The target was a DUF6898 domain-containing protein from Rhodospirillales, possibly a single domain of it. Its binding site spanned two strand-and-loop segments and an adjoining helical surface.

Target sequence: MGHSGMKDSDVIIEFIQIGAYVKVSAMHTPTMTEAVIVGPPSAGELVLQNNALRKLRYLLAKSETAGEGARGLVV

Starting antibody Fv: VH: QVQLQQSGPEDVKPGASVKISCKASGYSITSDLHLWNWVKQSPGKGLEWLAHILFEGSAAYNPSLKSRATLTVDKSSSTVYLELRSLTSEDSSVYYCARTTEVGDDIFIEYWGQGTTVTVSS VL: DIVMTQTPSSLPVSLGDQASISCRSSQSLLYGDDYTFLEWYLQKPGQSPKLLIYKVSNRFSGVPDRFSGSGSGTDFTLKISRVEAEDLGIYYCFQSLSLPLTFGAGTKLELK

Structure prediction before any mutation:
Amino acid sequence: MGHSGMKDSDVIIEFIQIGAYVKVSAMHTPTMTEAVIVGPPSAGELVLQNNALRKLRYLLAKSETAGEGARGLVV
Amino acid sequence: QVQLQQSGPEDVKPGASVKISCKASGYSITSDLHLWNWVKQSPGKGLEWLAHILFEGSAAYNPSLKSRATLTVDKSSSTVYLELRSLTSEDSSVYYCARTTEVGDDIFIEYWGQGTTVTVSS
Amino acid sequence: DIVMTQTPSSLPVSLGDQASISCRSSQSLLYGDDYTFLEWYLQKPGQSPKLLIYKVSNRFSGVPDRFSGSGSGTDFTLKISRVEAEDLGIYYCFQSLSLPLTFGAGTKLELK
């Protein structure tokens, strides 16, 4: 219903090294839904990205017409 | 609310290994990915960060462990393990697991287990 | 490794006193323009450590406003405006700027 397929062009992925951590943000721009993962730099970008995207898909499935406050909540 | 439950006390002999568990529970906890830390507290001494691990098994270790430690994660049971090998009396300590949380731009260690006492004696 | 030096190691107080605990890092904990990786933890007798303050001065949820953190660069201070019995325990500063993550040696806040 609310997301019958997440398109790559609808997602912005950002990697930010912050101190001893890497923060990965995956944002689905049409819904303003954001998934965030924090991990060690040694985890590698592909692993971090895939996990952030998995979390984002989960959040989109749960936000089926927006329970308010869901943005950035669920994996 | 998030809770971290650690395995019970361990009495072991020098040269042995121990594997300590830390199980996470709470609403929506099994769907989240978080950085898990292990912290040592020796009798009469302060806290020492040992290692952390992301849920996919990626880890970083304090060099003070001299490669004697391995962190693993069991995703299906939401459990993180610390294995310590080649134990000596200096490893007798309380071991805490602790979870890093990210909120907006802020990153901090928010949740702590109750601690697991390891006693190494001959 | 970043060395975190706390003073004093023991701080005897009477209830109602102001307490001040110092933490000095061996290098600046500032990352970029505005993130300083300095936290304070309290370990009460018989309990696990608990977060008090992150980013030098931000009180964690539920922490009373009698706790305040300040400082920058390498010099940091935790103050308690009026010590209560529940504040007794060991205070640790902590850095997460670089691996290995490191704690100070602790400051024991105790009754005179």

Binder residues are marked HC (heavy chain) or LC (light chain) and numbered sequentially along each chain; unmarked residues belong to the target. All structures and binding outcomes were computed rather than measured.

## Step 1: HC 32 and LC 98

The first swaps were HC aspartate 32 to tyrosine and LC serine 98 to arginine. The original residues grazed Lys55 and Ala20, respectively. The pair seemed to leave predicted affinity about where it was, and the starting design was retained. HC Tyr32 rested against Arg54 without evident benefit, while LC Arg98 stayed at the edge of Ala20.

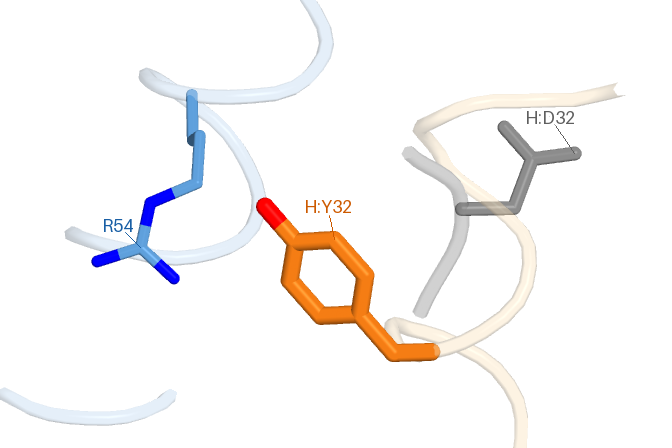
HC aspartate 32 (gray) to tyrosine (orange) beside target Arg54 (blue), with the old binder laid onto the new pose. Here and below, any dashes link polar atoms that lie close in one sampled model; the text goes by what most predictions agree on, which may be fewer bonds.

## Step 2: HC 35 and HC 104

HC leucine 35, which contacted Tyr21, Gly39 and Pro40, was changed to tryptophan, as was HC glycine 104, whose backbone hydrogen-bonded to Lys23. Predicted binding deteriorated sharply, and both swaps were dropped. No reliable complex emerged. Either large ring may have crowded the interface.

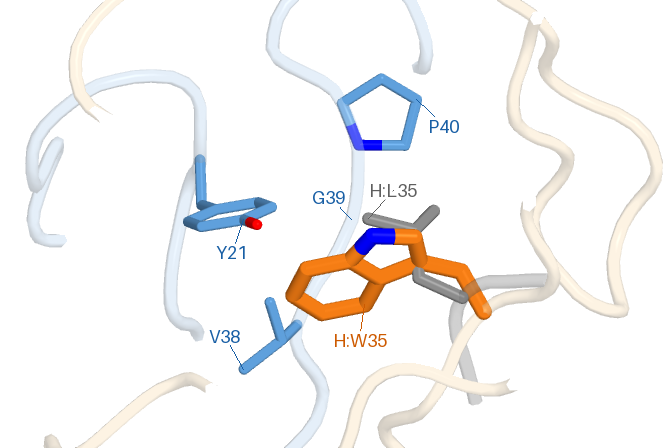
HC leucine 35 to tryptophan, laid onto the earlier pose near Tyr21 and Val38 to Pro40.

## Step 3: HC 35 and LC 99

HC leucine 35 to phenylalanine, facing Tyr21, was paired with LC leucine 99 to glycine, which removed a side chain lying against Ala20. The variant was predicted to be a much poorer binder and was discarded. Its placement was too uncertain for contacts to explain why.

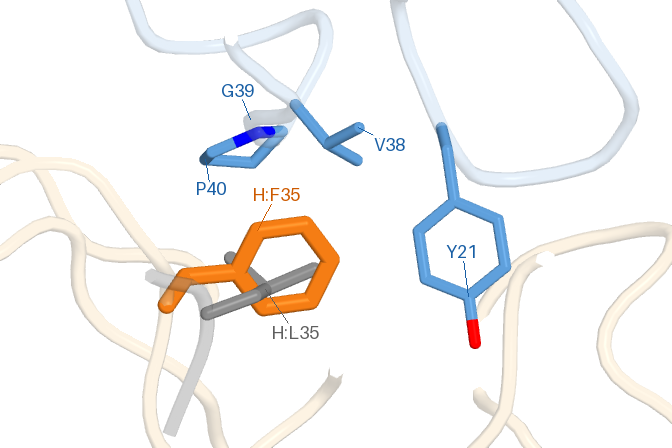
HC leucine 35 to phenylalanine near Tyr21 and Val38 to Pro40.

## Step 4: HC 102

HC glutamate 102 to aspartate shortened a CDR-H3 side chain that touched Val36 and Val38 and formed a salt bridge with Lys23. Relative to the best design so far, the swap hardly altered the modelled association and was not kept. HC Asp102 contacted Val36 through Val38 and paired with Lys55 instead, so one salt bridge may have compensated for the other.

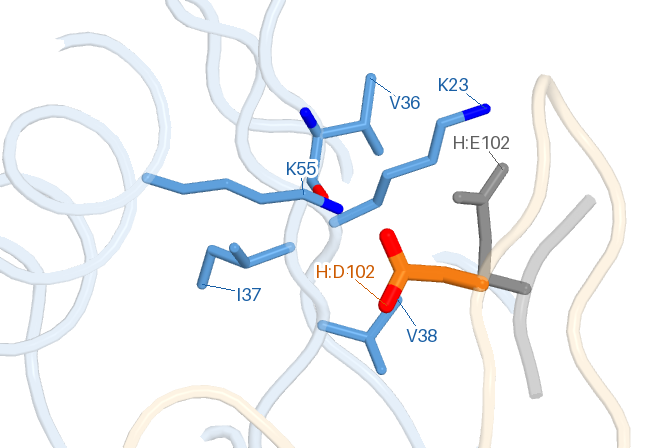
HC glutamate 102 to aspartate with Lys23, Val36 to Val38, and Lys55.

## Step 5: LC 31

LC tyrosine 31 to glutamine replaced a CDR-L1 residue that lay across Gln17, Ile18 and Gly19 and hydrogen-bonded to the Gln17 backbone. Under this swap the interface was expected to become stronger, and it was carried forward. LC Gln31 hydrogen-bonded to the backbones of both Gln17 and Gly19. A flexible amide, able to donate and accept hydrogen bonds, probably suited this exposed backbone better than a rigid ring.

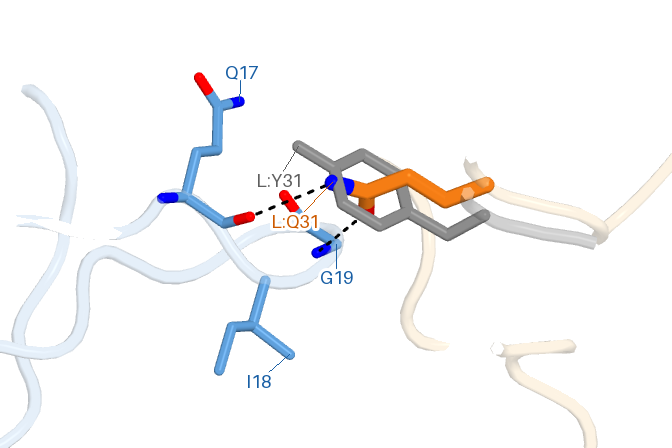
LC tyrosine 31 to glutamine beside Gln17, Ile18 and Gly19.

## Step 6: HC 54 and LC 35

HC leucine 54 to valine, in CDR-H2, accompanied LC tyrosine 35 to phenylalanine, in CDR-L1. The leucine had contacted Gly39 and Pro40, and the tyrosine Ile18. Predicted affinity came out higher, and both swaps joined the best design so far.

HC Val54 only brushed Ile37 through Pro40, and LC Phe35 had no consistent target contact. However, neighboring HC Phe55 now settled against Val47, Leu48 and Asn51. The smaller valine may have let that ring reach hydrophobic surface on the helix, although neither swap was tested alone.

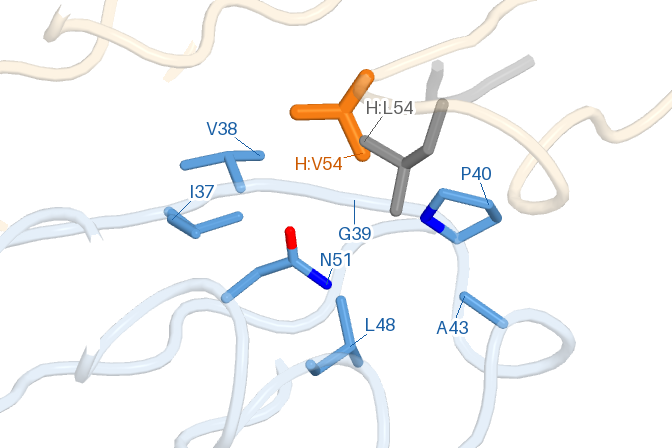
HC leucine 54 to valine with Ile37 to Pro40, Ala43, Leu48 and Asn51.

## Step 7: HC 35

HC leucine 35 to glycine removed the CDR-H1 side chain resting on Tyr21. Computed binding deteriorated, so the leucine stayed. HC Gly35 made no lasting target contact, HC Leu33 lost Asn51, and HC His52 lost Pro40. The leucine probably both covered Tyr21 and supported nearby binder residues.

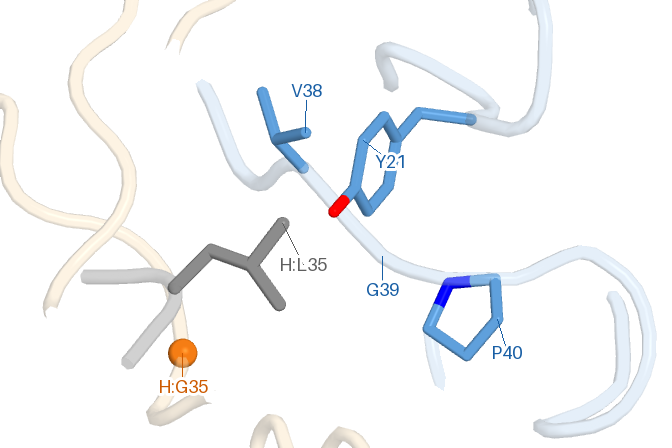
HC leucine 35 to glycine near Tyr21 and Val38 to Pro40.

## Step 8: HC 31 and HC 32

HC serine 31 to threonine came with HC aspartate 32 to glutamate. Both originals skimmed Lys55, and the serine also Tyr58. The change was predicted to be roughly neutral and was not adopted. HC Thr31 leaned on Tyr58 while HC Glu32 had no stable target partner, suggesting a tolerant rim.

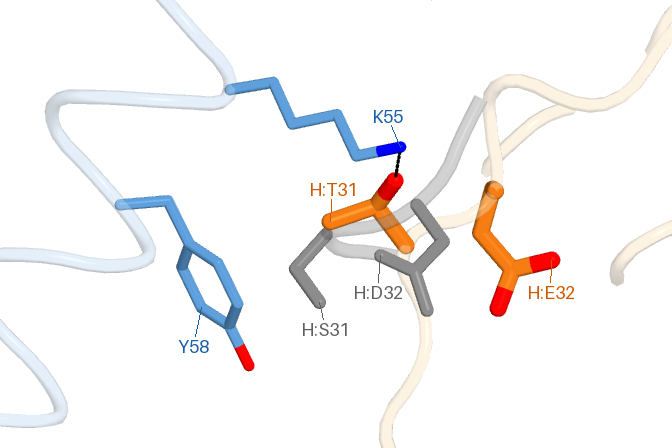
HC serine 31 to threonine and HC aspartate 32 to glutamate near Lys55 and Tyr58.

## Step 9: HC 32 and LC 99

HC aspartate 32, marginally touching Lys55, was swapped to leucine, and LC leucine 99, against Ala20, to lysine. The modelled association was essentially unchanged, and neither swap was kept. HC Leu32 made no regular target contact, and LC Lys99 only grazed Ala20. New contacts from HC Leu35 to Val38 and Gly39 may have helped offset HC Phe55 leaving Val47 and Leu48.

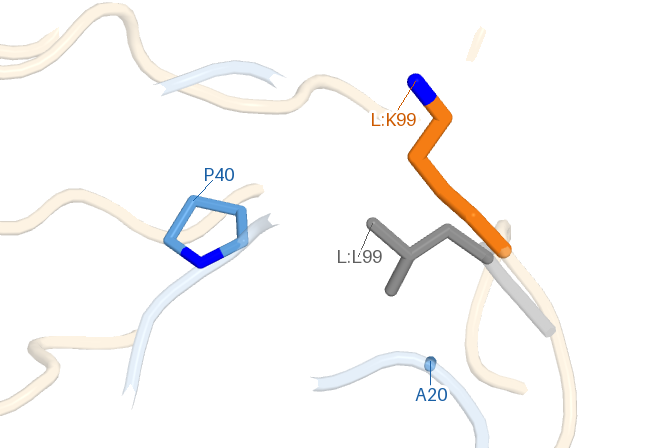
LC leucine 99 to lysine with Ala20 and Pro40.

## Step 10: LC 98

LC serine 98 to leucine enlarged a CDR-L3 residue in faint contact with Ala20. The interface was expected to become neither stronger nor weaker, and the serine remained. LC Leu98 touched Ala20 just as lightly, so its added hydrophobic surface probably went unused.

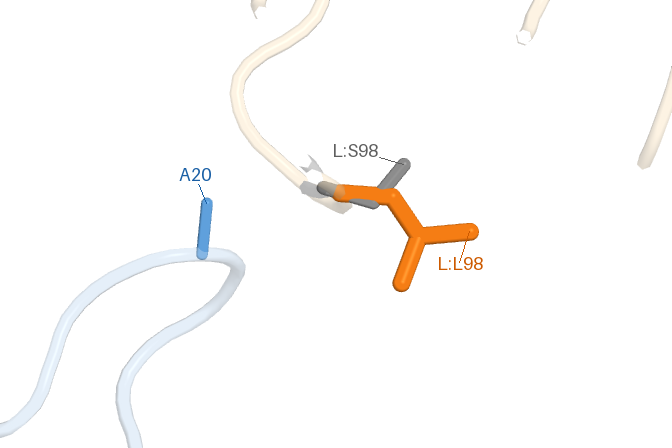
LC serine 98 to leucine beside Ala20.

## Step 11: HC 54 and HC 60

HC valine 54 to proline was combined with HC alanine 60 to isoleucine. The valine had brushed Ile37 through Pro40, and the alanine sat against Pro40. Predicted affinity ended far lower, and the pair was rejected. HC Ile60 still met Pro40, but HC Pro54 disengaged, HC His52 lost Tyr21, and HC Phe55 lost Val47 and Leu48. Proline's constrained backbone or isoleucine's bulk may have distorted CDR-H2.

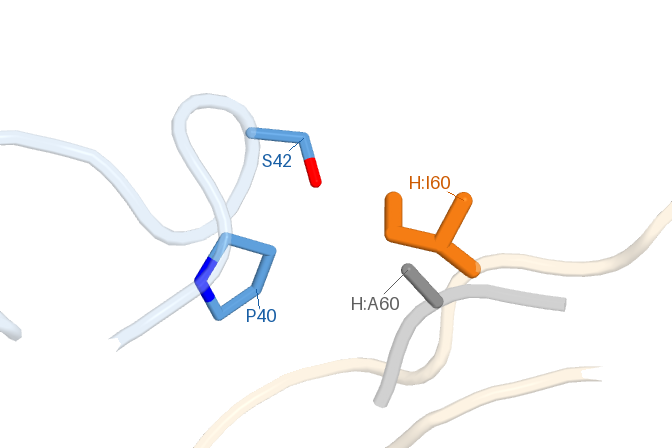
HC alanine 60 to isoleucine near Pro40 and Ser42.

## Step 12: HC 32 and LC 97

HC aspartate 32 to glutamate was tried with LC leucine 97 to asparagine. The aspartate had skimmed Lys55, and the leucine shared a backbone hydrogen bond with Ala20. Modelled binding worsened, and both swaps were dropped. LC Asn97 kept that bond and the HC Glu32 backbone bonded to Lys55, but HC Glu102 lost Val36 and its Lys23 salt bridge. Those indirect losses may have mattered, though their cause was unclear.

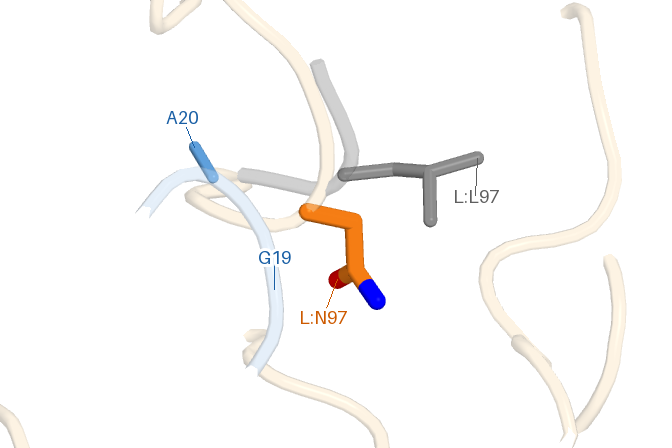
LC leucine 97 to asparagine beside Gly19 and Ala20.

## Step 13: HC 35 and LC 99

HC leucine 35 to phenylalanine and LC leucine 99 to lysine replaced side chains resting on Tyr21 and Ala20, respectively. The result was predicted to be a far worse binder and was set aside. HC Phe35 reached Tyr21 and Val38 through Pro40, while LC Lys99 scarcely met Ala20. Because the lysine had been tolerated in step 9, crowding by the ring was the likelier cause, though it was not isolated.

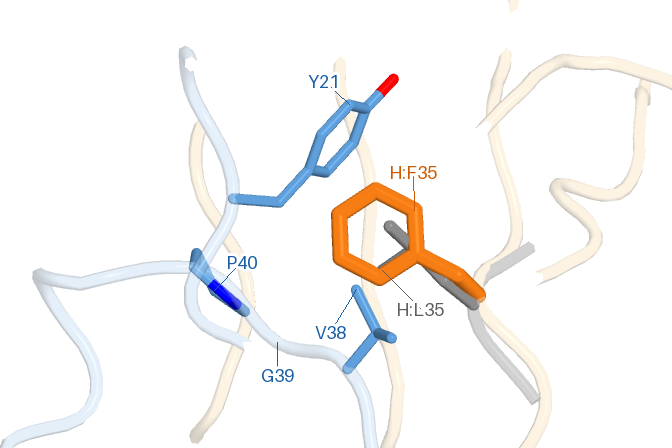
HC leucine 35 to phenylalanine with Tyr21 and Val38 to Pro40.

## Step 14: HC 102

HC glutamate 102 to leucine removed the charge from a residue paired with Lys23 and touching Val36 and Val38. Relative to the best design so far, the computed association held steady, and the glutamate stayed. HC Leu102 lay against Lys23 and Val38, while HC Asp32 gained a backbone hydrogen bond with Val38. These contacts may have made up for the missing salt bridge.

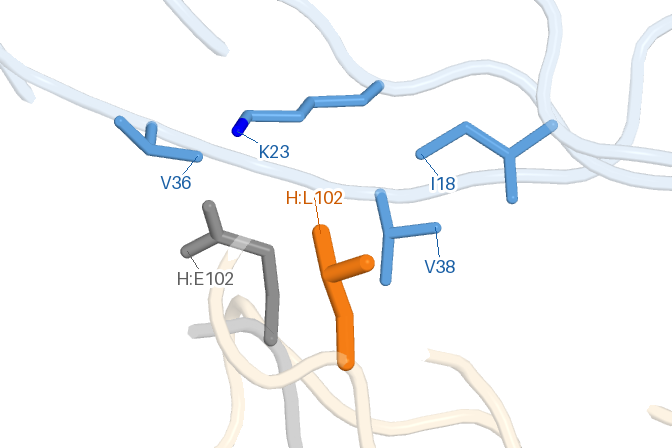
HC glutamate 102 to leucine with Ile18, Lys23, Val36 and Val38.

## Step 15: HC 35 and LC 96

HC leucine 35, on Tyr21, was swapped to arginine, and LC serine 96, backbone-bonded to Ala20, to glutamate. The interface was expected to become much weaker, and the variant was discarded. No dependable binding geometry was found. Burying either charge against this largely nonpolar patch was plausibly costly.

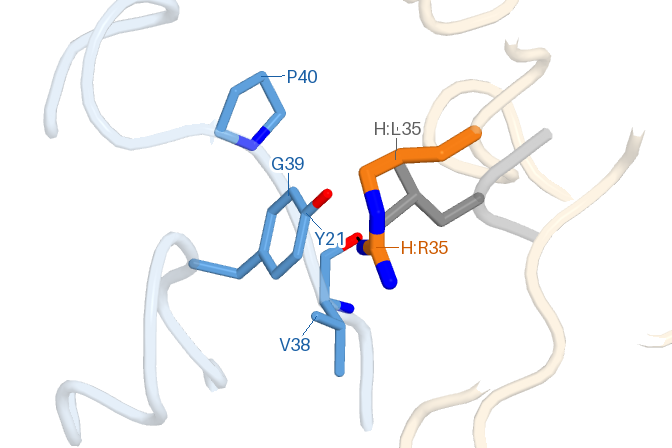
HC leucine 35 to arginine near Tyr21 and Val38 to Pro40.

## Step 16: HC 107

HC isoleucine 107 to leucine moved the branch point of a CDR-H3 side chain nestled among Ile18, Tyr21 and Val38. The swap left predicted affinity far lower and was not kept. HC Leu107 touched the same residues, but HC Phe55 lost Val47, Leu48 and Asn51. The altered shape may have shifted the antibody enough to pull that ring off the helix.

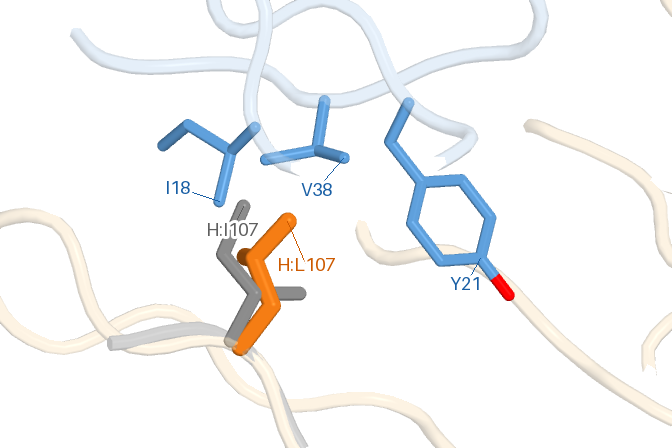
HC isoleucine 107 to leucine among Ile18, Tyr21 and Val38.

## Step 17: HC 35 and LC 96

HC leucine 35 to phenylalanine, at Tyr21, was paired with LC serine 96 to proline, at the backbone bond to Ala20. Predicted binding declined, and neither swap was adopted. LC Pro96 preserved the bond and HC Phe35 contacted Tyr21, Val38 and Gly39, while Pro40 exchanged HC Ala60 for HC Ser58. The ring may again have fitted poorly, although the proline could have contributed.

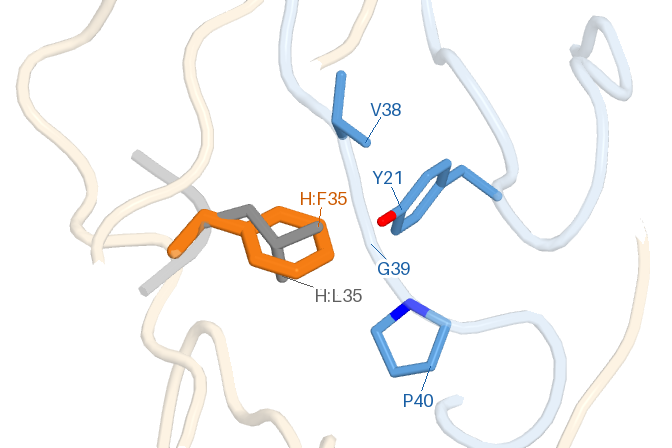
HC leucine 35 to phenylalanine beside Tyr21 and Val38 to Pro40.

## Final design

The best design overall came from step 6 and carried LC tyrosine 31 to glutamine, HC leucine 54 to valine and LC tyrosine 35 to phenylalanine. It was predicted to bind far better than the start.

Final sequence: VH: QVQLQQSGPEDVKPGASVKISCKASGYSITSDLHLWNWVKQSPGKGLEWLAHIVFEGSAAYNPSLKSRATLTVDKSSSTVYLELRSLTSEDSSVYYCARTTEVGDDIFIEYWGQGTTVTVSS VL: DIVMTQTPSSLPVSLGDQASISCRSSQSLLQGDDFTFLEWYLQKPGQSPKLLIYKVSNRFSGVPDRFSGSGSGTDFTLKISRVEAEDLGIYYCFQSLSLPLTFGAGTKLELK

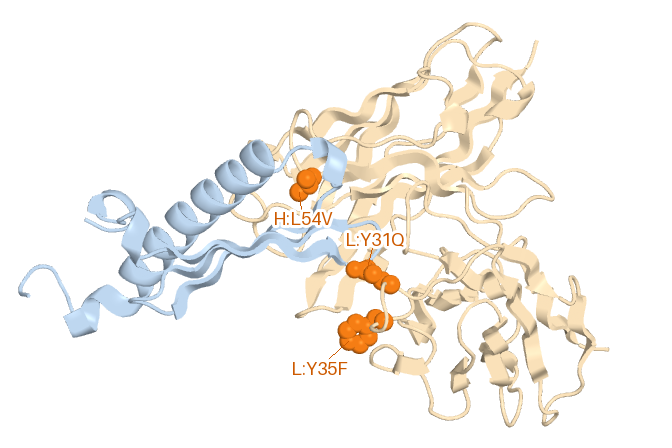
The final complex, with the target pale blue, the binder pale orange and side chains differing from the start as orange spheres.

## What the predictions favored

The predictions favored closely fitted aliphatic side chains around Tyr21: isoleucine at HC 107, where even leucine fared badly, and leucine at HC 35. Glycine at HC 35 was disfavored, as was every pair placing an aromatic residue or arginine there, even when contacts increased.

Around this core, they favored glutamine at LC 31 for the Gln17 and Gly19 backbones, and HC Phe55 against the helix, an arrangement that appeared with HC Val54 and LC Phe35. Proline at HC 54 with isoleucine at HC 60 was a combination to avoid, as was HC Glu32 with LC Asn97.

The preferred interface also retained backbone hydrogen bonds from LC Ser96 and LC Leu97 to Ala20, and surrounded Lys23 with HC Glu102, HC Asp105 and the HC Gly104 backbone. HC 102 nevertheless accepted aspartate or leucine, while swaps at the peripheral HC 31, HC 32 and LC 98 offered no predicted gain.